# Designing a nanobody against a Halarcobacter protein

The target is the regulator of ribonuclease activity B domain-containing protein from Halarcobacter.

Target sequence: MEKNIKKFFNETAKENNLNLNNKLSWGFYFSHKQSDNLQEAKNLLDPNRYSSSEIIFENKTYYLCVEEISVHNVDSLYNRCKEFQTLAEKLHINSFDGFDVEEIAVS

Starting nanobody, numbered sequentially along the chain: DVQLVESGGGSVQAGGSLRLSCAASGKTSRIYMMGWFRQAPGKEREGVAAGNKLSGDTYYADSVKGRFTVSLDNAENTVYLQMNSLKPEDTALYYCAAGRIVNGRFDHPFLYKYWGQGTQVTVSS

Predicted complex (target, then binder):
Amino acid sequence: MEKNIKKFFNETAKENNLNLNNKLSWGFYFSHKQSDNLQEAKNLLDPNRYSSSEIIFENKTYYLCVEEISVHNVDSLYNRCKEFQTLAEKLHINSFDGFDVEEIAVS
Amino acid sequence: DVQLVESGGGSVQAGGSLRLSCAASGKTSRIYMMGWFRQAPGKEREGVAAGNKLSGDTYYADSVKGRFTVSLDNAENTVYLQMNSLKPEDTALYYCAAGRIVNGRFDHPFLYKYWGQGTQVTVSS
């Protein structure tokens, strides 16, 4: 996990339109065969930290999609991912599916 | 944007081999996973094989392990699927997929943002 996060930051530093020193929209994903365990995880999320969370059903699998609008570095992102991995284990969720990042829409 | 173009599909007798390729073009710098899904008529789309660009790890569905080999050419932004010992049950529309999620499951279609149009593989007995 940490090794891949380090590589992600190194690869992403080459992106002209994405500045990792800015607030960005970080997405974190869980998957499970049933919605109940994901709803429990959703209910435990700190509403002051996460800007949105949504449960989606697709192709016989449920996904919890969590958005954090913040700045991350290697250490903080690793700690966030480790926190979510631990949450998935505690609630018997089939998988914590990692993260992505997007620019925040400018309007 | 990212475009995926598959090639290499076709018809073959059982026991035969095919090699699929898929080239990615456009803004490929944030693609971290490339892989293959397949869908037979009346069935759900299922994950076949994928590669992680960051780790170099490869993943396979149990039904294809030992018969199929996925490989990545990072310089060409291309993923390949070598399919050996083909069976009639491998008949499906094969899709190339690319995703931006780091450390995701290889076999969950939701985790892939970009999709090809598909290439047909038909295996006759």
């Amino acid at each position: 996990m940490e090794k891949n996060i380090k590589k992600f930051f190194n690869e992403t530093a080459k992106e002209n339109n994405l500045n990792l020193n800015n607030k960005l929209s970080w997405g974190f994903y869980f998957s499970h065969k049933q919605s109940d365990n994901l709803q429990e995880a959703k209910n435990l999320l700190d509403p002051n930290r996460y800007s949105s969370s949504e449960i989606i059903f697709e192709n016989k699998t449920y996904y919890l999609c969590v958005e954090e609008i913040s700045v991350h570095n290697v250490d903080s992102l690793y700690n966030r991912c480790k926190e979510f991995q631990t949450l998935a284990e505690k609630l018997h969720i089939n998988s914590f599916d990692g993260f992505d990042v997007e620019e925040i829409a400018v309007s | 944007d990212v475009q995926l173009v598959e090639s290499g599909g076709g018809s073959v007798q059982a026991g035969g081999s095919l090699r699929l390729s898929c080239a990615a073009s456009g803004k490929t710098s944030r693609i971290y996973m490339m892989g293959w899904f397949r869908q037979a008529p009346g069935k759900e789309r299922e994950g076949v094989a994928a590669g992680n660009k960051l780790s170099g790890d490869t993943y396979y569905a149990d039904s294809v392990k030992g018969r199929f080999t996925v490989s990545l050419d990072n310089a060409e932004n291309t993923v390949y699927l070598q399919m050996n010992s083909l069976k009639p049950e491998d008949t499906a529309l094969y899709y190339c997929a690319a995703g931006r999620i780091v450390n995701g499951r290889f076999d969950h279609p939701f985790l892939y943002k970009y999709w090809g149009q598909g290439t047909q593989v038909t295996v006759s007995s």

Every structure here is a computer model of the target and binder together, and every binding outcome is a prediction from such models rather than a measurement.

## The CDR3 loop and Arg30 of CDR1

With the swap Phe110Ile, the nanobody is predicted to bind more loosely. In the starting design, this CDR3 phenylalanine lies against the target's Tyr29, Ile56, Glu58, Tyr63 and Cys65, all on strands. Isoleucine reaches only Ile56 and Tyr63, and the binder's Arg30 and Tyr32 lose hydrogen bonds elsewhere. The patch seems to need the breadth of a ring as well as hydrophobicity. The starting design remains the running best.

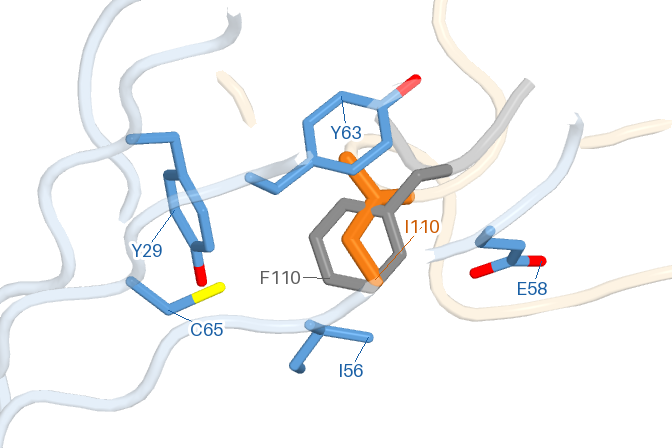
Phe110Ile beside target Tyr29, Ile56, Glu58, Tyr63 and Cys65, with the old side chain gray, the new one orange and the target's residues blue. In every panel, a dashed line is a polar contact in that particular model; the discussion ignores those that don't recur across predictions.

Asn103Gly, Gly104Pro and Arg105Pro, together in CDR3, leave predicted affinity about level with the running best. Position 103 gives up its hydrogen bond to Asn4 on the target's helix, while Pro105 keeps the arginine's contact with target Asp97 but not with Ser95. This stretch appears tolerant of quite different side chains, though the swaps are not kept.

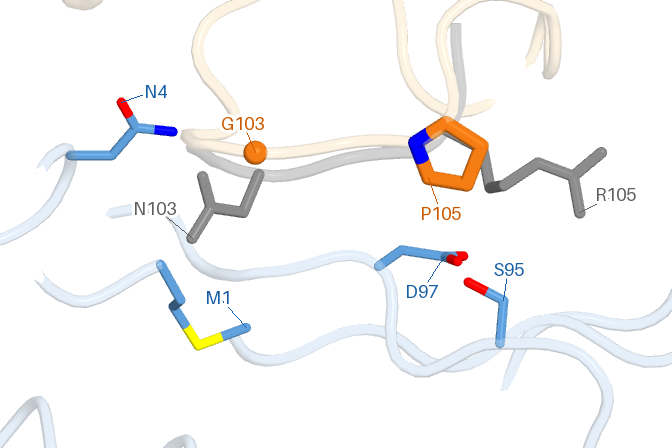
Asn103Gly and Arg105Pro near target Asn4, Ser95 and Asp97.

Under Asn103Lys, modelled affinity moves downward, and the swap is dropped. Lysine trades the hydrogen bond to target Asn4 for contact with Met1. The previous design lost that bond without an overall penalty, so the trouble may be the long, charged side chain itself, placed near the target's amino terminus.

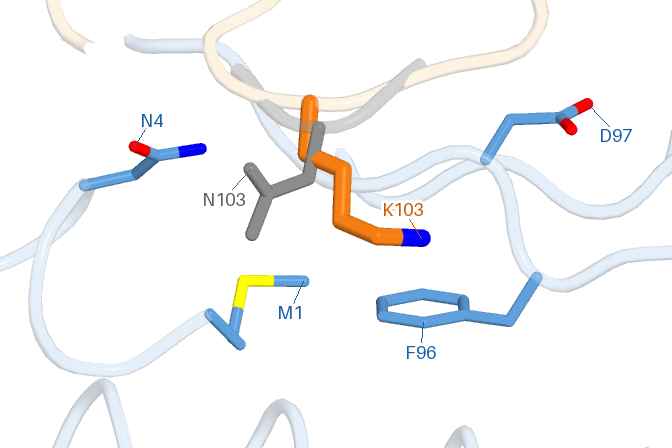
Asn103Lys near target Met1, Asn4 and Asp97.

With Arg30Lys in CDR1 and Gly104Asn and Leu111Phe in CDR3, predicted affinity stays about where it was. Arg30 rests on target Leu18 and hydrogen-bonds to the backbone of Val101, whereas lysine merely grazes Asn16. Phe111 keeps the leucine's contacts with target Tyr29 and Asp97 and adds Tyr63. Gains and losses may cancel, and the running best is unchanged.

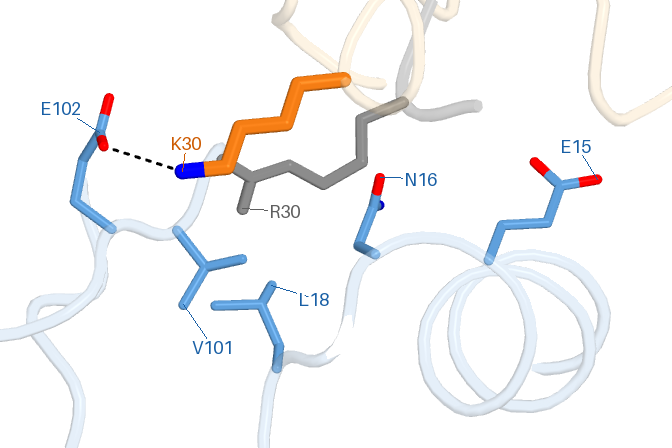
Arg30Lys near target Asn16, Leu18 and Val101.

The predicted outcome of Arg30Ser, Asn103Gly and Gly104Ala is a loss of binding. Ser30 has no lasting contact with the target, and Gly103 and Ala104 only skim it. Elsewhere, the binder's Val102 leaves target Phe8 and its Phe110 leaves Cys65. Binder Arg100 gains a salt bridge to target Asp100, apparently too little to compensate. No single swap can be blamed, and none is kept.

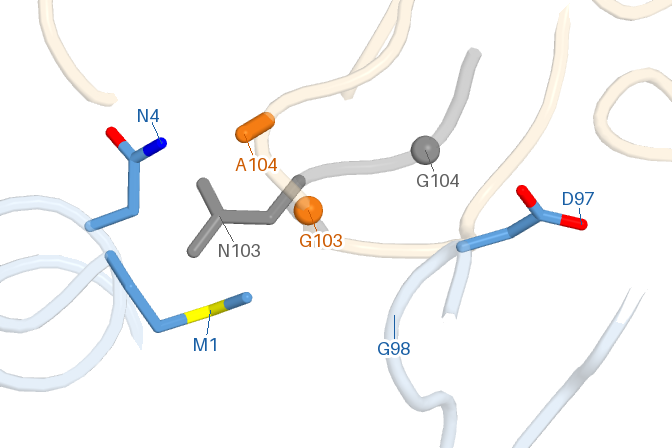
Asn103Gly and Gly104Ala near target Met1, Asn4, Asp97 and Gly98.

## CDR3 along the target's strands

On the next prediction, Arg100Thr makes binding stronger, and this design becomes the running best. The CDR3 arginine only brushes the target from Phe99 to Glu102, and threonine just grazes Phe99 and Asp100. Nearby, the binder's His108 shifts its hydrogen bond from target Ser31 to Tyr63. The contacts do not clearly explain the gain, though a compact side chain may let the loop settle more easily. A positive charge near acidic residues is not automatically useful.

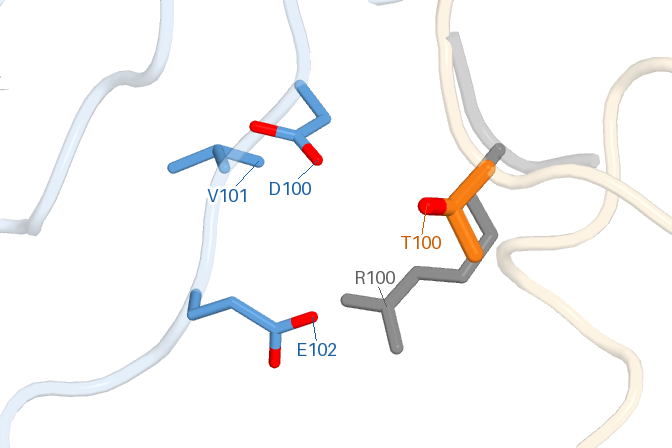
Arg100Thr beside target Asp100, Val101 and Glu102.

Given Leu54Ile in CDR2 with Ile101Val and Leu111Ile in CDR3, the binder is expected to hold the target far more loosely. Leu54 sits against Lys7 and Phe8 of the target's helix and makes a backbone hydrogen bond to Lys7, but isoleucine retains only the packing against Lys7. Ile111 loses steady contact altogether, while Val101 preserves its predecessor's contacts. That points toward positions 54 and 111, where branching close to the backbone may fit poorly. The design is discarded.

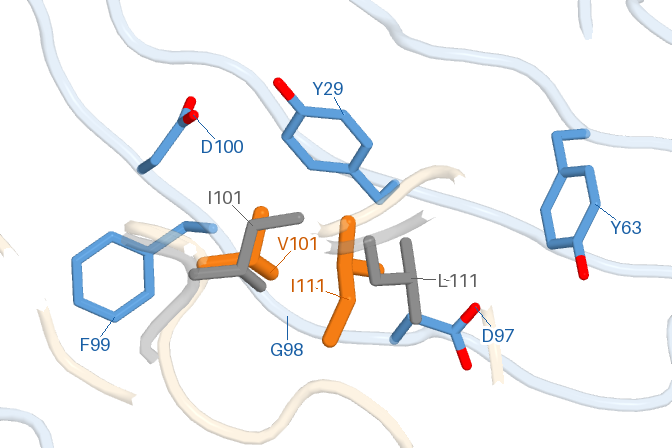
Ile101Val and Leu111Ile near target Tyr29, Tyr63 and Asp97 to Asp100.

Ile101Val, His108Lys and Leu111Tyr improve predicted affinity over the running best, and all three are carried forward. Val101 again covers target Tyr29, Gly98, Phe99 and Asp100, while Lys108 gives up the histidine's hydrogen bond and sits lightly by Thr61 and Tyr63. Leu111 has been packing only against target Asp97, but tyrosine also reaches Tyr29 and Tyr63 and hydrogen-bonds to Asp97. A ring with a polar tip plausibly suits this aromatic and acidic site, although the gain belongs to the swaps as a group.

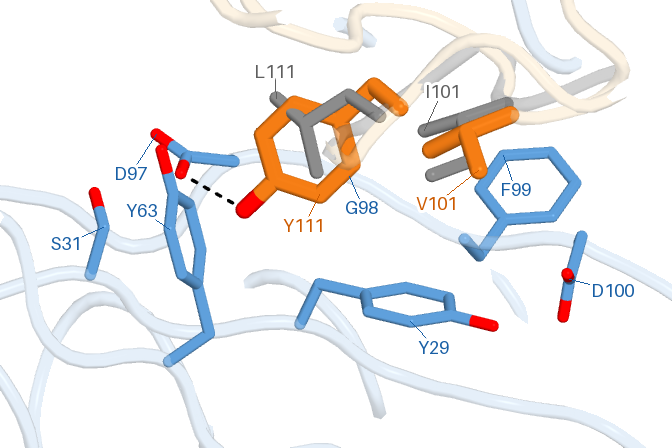
Ile101Val and Leu111Tyr near target Tyr29, Tyr63 and Asp97 to Asp100.

Under Thr100Asp, Arg105Ile and Tyr111Asn, computed affinity moves sharply downward. The new aspartate brings negative charge close to the target's Asp100 and Glu102, and Asn111 loses the tyrosine's packing and hydrogen bond, only grazing target Asp97. Ile105 still contacts that residue. Repulsion and the missing ring are both likely costs, and the running best stands.

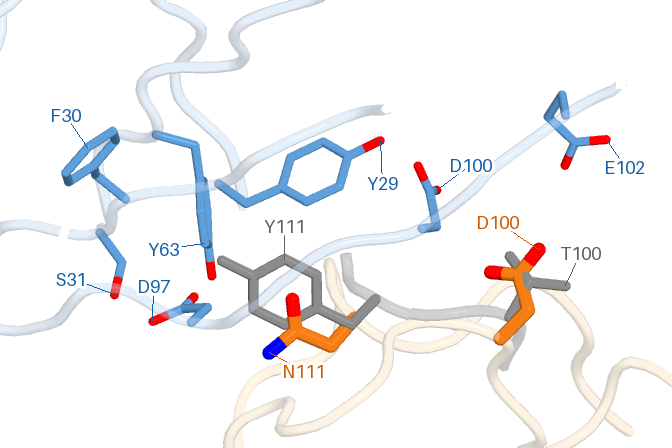
Tyr111Asn and Thr100Asp near target Tyr29, Tyr63, Asp97, Asp100 and Glu102.

## CDR1, CDR2 and the aromatic residues of CDR3

With Leu54Thr alone, predicted affinity falls steeply, so leucine stays. In the running best, Leu54 nestles against Lys7, Phe8 and Glu11 on the target's helix, with its backbone hydrogen-bonded to Lys7. Threonine keeps only the packing against Lys7, and the binder's Tyr32 also comes away from Phe8. This single swap marks position 54 as an anchor, probably because leucine has the reach and shape to lie along the helix.

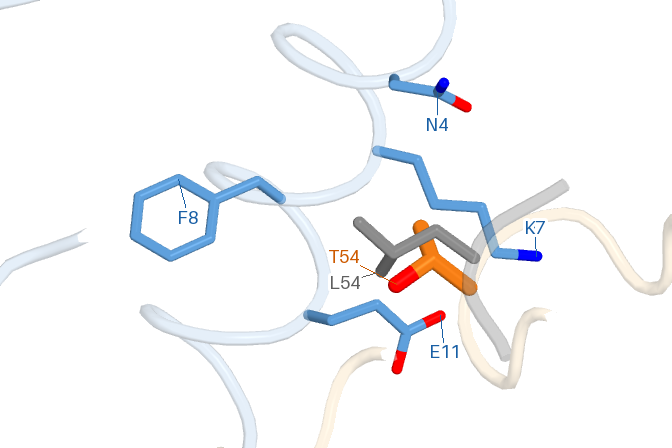
Leu54Thr beside target Asn4, Lys7, Phe8 and Glu11.

The modelled outcome of Ser29Leu is no real change in binding. This CDR1 serine touches Glu15 and hydrogen-bonds to Asn17, both in a target loop, whereas leucine simply leans on Asn17. The hydrogen bond may be worth little here, or the new packing may replace it. Serine is retained.

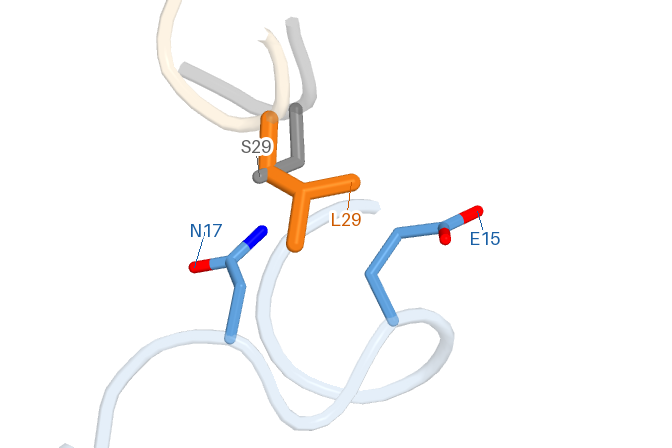
Ser29Leu beside target Glu15 and Asn17.

On this prediction, Ser55Glu in CDR2 with Pro109Gln and Tyr111Trp in CDR3 would make binding weaker. Glu55 gains contact with target Asn4, and Gln109, like the proline, hardly meets Glu58 and Asn59. Trp111 covers the same target residues as tyrosine but lacks the hydrogen bond to Asp97, and the binder's Phe110 slips off Tyr29. The larger ring may crowd its neighbor, or losing proline may loosen the loop. The swaps are set aside.

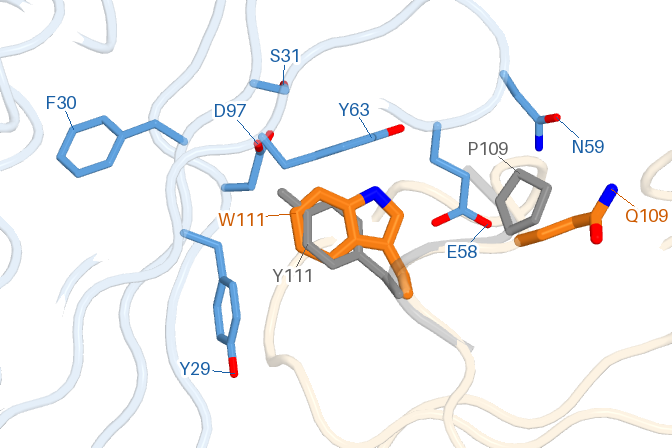
Tyr111Trp and Pro109Gln near target Tyr29, Glu58, Asn59, Tyr63 and Asp97.

Carrying Leu54Phe, Phe110Lys and Tyr111Thr, the binder is predicted to grip the target much more loosely. Phe54 contacts only Glu11 on the target's helix, suggesting that extra bulk is no substitute for leucine's shape. Lys110 holds target Ile56 and Tyr63 but loses Tyr29 and Glu58, and Thr111 makes no stable contact. The helix and strand contacts thin out together, so their shares of the loss cannot be separated. Nothing is carried forward.

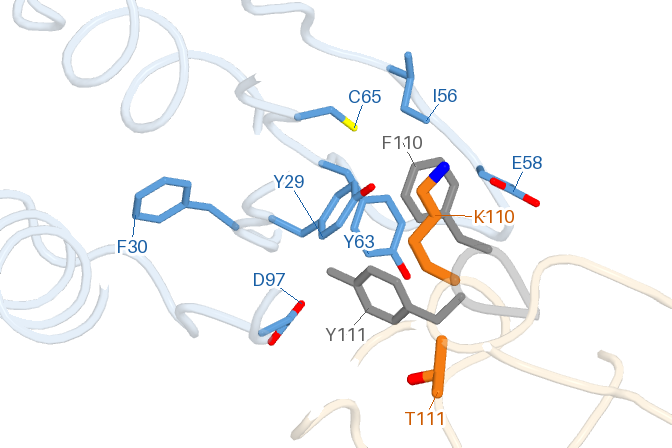
Phe110Lys and Tyr111Thr near target Tyr29, Ile56, Glu58, Tyr63 and Asp97.

## CDR3 and CDR1 near the target's acidic residues

Gly104Ser, Phe110Met and Lys113Met, all in CDR3, diminish predicted affinity relative to the running best. Ser104 adds a backbone hydrogen bond with target Asp97, but Met110 reaches only Glu58 and Tyr63, and Met113 cannot make the lysine's salt bridge to Glu102. As with isoleucine and lysine at 110, a side chain without a ring covers less of the patch. The lost charge pair may add to the cost, and the design is dropped.

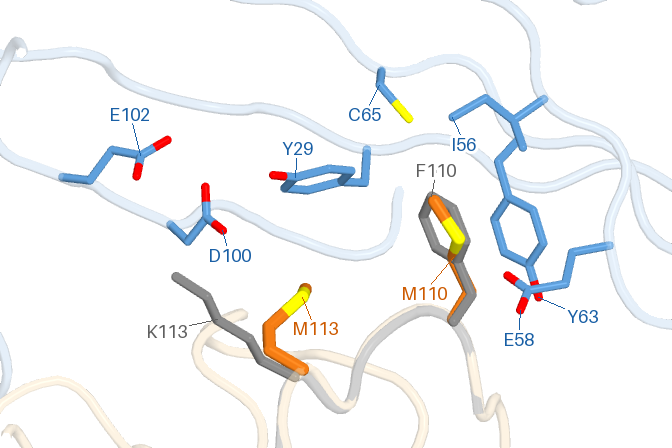
Phe110Met and Lys113Met near target Tyr29, Ile56, Glu58, Tyr63 and Glu102.

Under Ser29Asp, Thr100Gln and Tyr111Arg, expected affinity drops a long way. Asp29 loses the serine's hydrogen bond to target Asn17 and its contact with Glu15, while Gln100 makes only glancing contacts. Arg111 touches target Tyr29 and hydrogen-bonds to the backbone of Asp97 and Phe99, but the binder's Val101 pulls away from Tyr29, Gly98 and Phe99. The new hydrogen bonds may come at the expense of more valuable packing. The running best is unchanged.

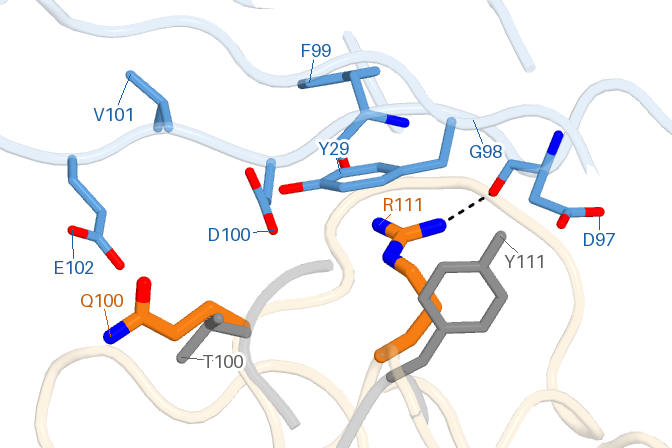
Tyr111Arg and Thr100Gln near target Tyr29, Asp97, Gly98, Phe99 and Asp100.

With Arg105Pro on its own, computed affinity stays essentially where it was. Both side chains rest against target Asp97, and the arginine has no salt bridge to lose. Its charge therefore seems to contribute little, in keeping with the earlier design that included Pro105. The swap is not adopted.

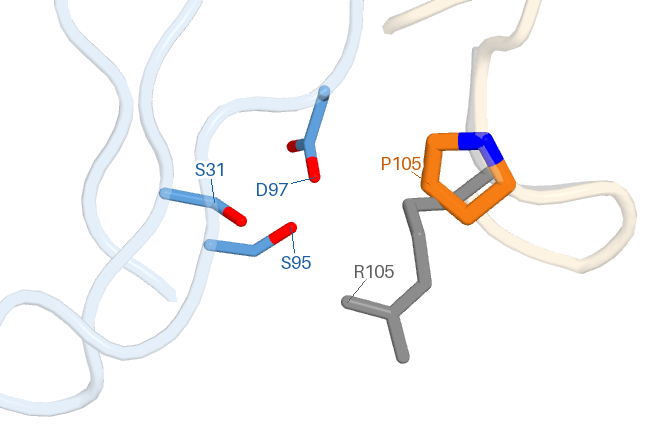
Arg105Pro near target Ser31, Ser95 and Asp97.

The predicted outcome of Tyr32Lys in CDR1, Asn52Gln in CDR2 and Asn103Gly in CDR3 is a gain in binding, and all three are kept. Lys32 preserves the tyrosine's contact with target Phe8 and adds a salt bridge to Glu15, a natural pairing for a long hydrocarbon stem with a charged tip. Gln52 has no steady target contact, and Gly103 gives up the hydrogen bond to Asn4. The salt bridge is the most visible explanation, but no design tests it alone.

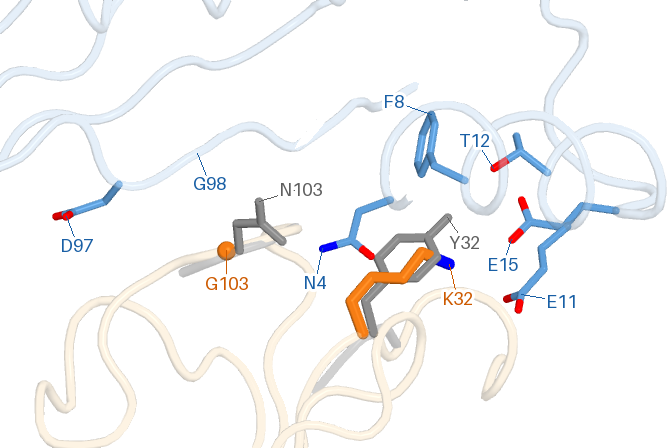
Tyr32Lys and Asn103Gly near target Asn4, Phe8, Glu15 and Asp97.

## The whole interface

This last design is the best overall and is predicted to bind far more tightly than the starting nanobody. It carries Tyr32Lys, Asn52Gln, Arg100Thr, Ile101Val, Asn103Gly, His108Lys and Leu111Tyr.

Final sequence: DVQLVESGGGSVQAGGSLRLSCAASGKTSRIKMMGWFRQAPGKEREGVAAGQKLSGDTYYADSVKGRFTVSLDNAENTVYLQMNSLKPEDTALYYCAAGTVVGGRFDKPFYYKYWGQGTQVTVSS

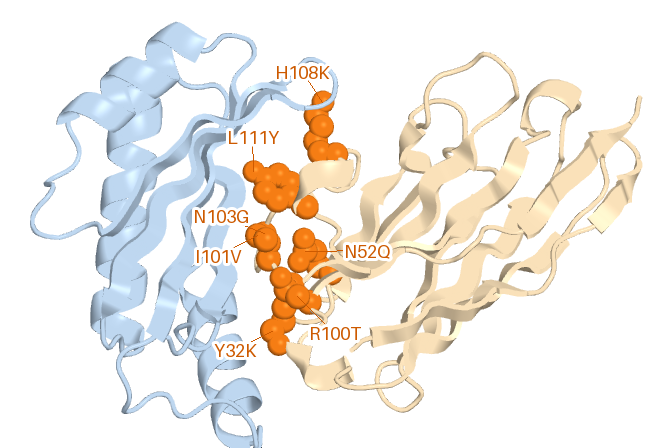
The final complex, with the target pale blue, the binder pale orange and side chains that differ from the start shown as orange spheres.

The predictions favor a binder that engages both the target's helix and its strands. At the helix, they favor leucine at binder position 54, lying against Lys7, Phe8 and Glu11. Lysine at 32 appears to suit the space between target Phe8 and Glu15.

On the strands, they favor phenylalanine at binder position 110, spread from target Tyr29 to Cys65, and tyrosine at 111, which meets Tyr29 and Tyr63 and hydrogen-bonds to Asp97. Valine or isoleucine at 101 covers target Tyr29 and Gly98 to Asp100. Binder Val102, never swapped, links the two surfaces by touching target Phe8 and pairing its backbone with Phe99. A compact, neutral threonine is preferred at binder position 100, while 29 and 105 show some freedom.

The models argue against threonine at binder position 54, isoleucine at 110 and lysine at 103. Combined swaps also suggest avoiding other replacements for Leu54, any loss of the rings at 110 and 111, and negative charge at 100 beside the target's Asp100 and Glu102. Across these predictions, an added hydrogen bond or salt bridge looks most useful when the surrounding packing stays intact.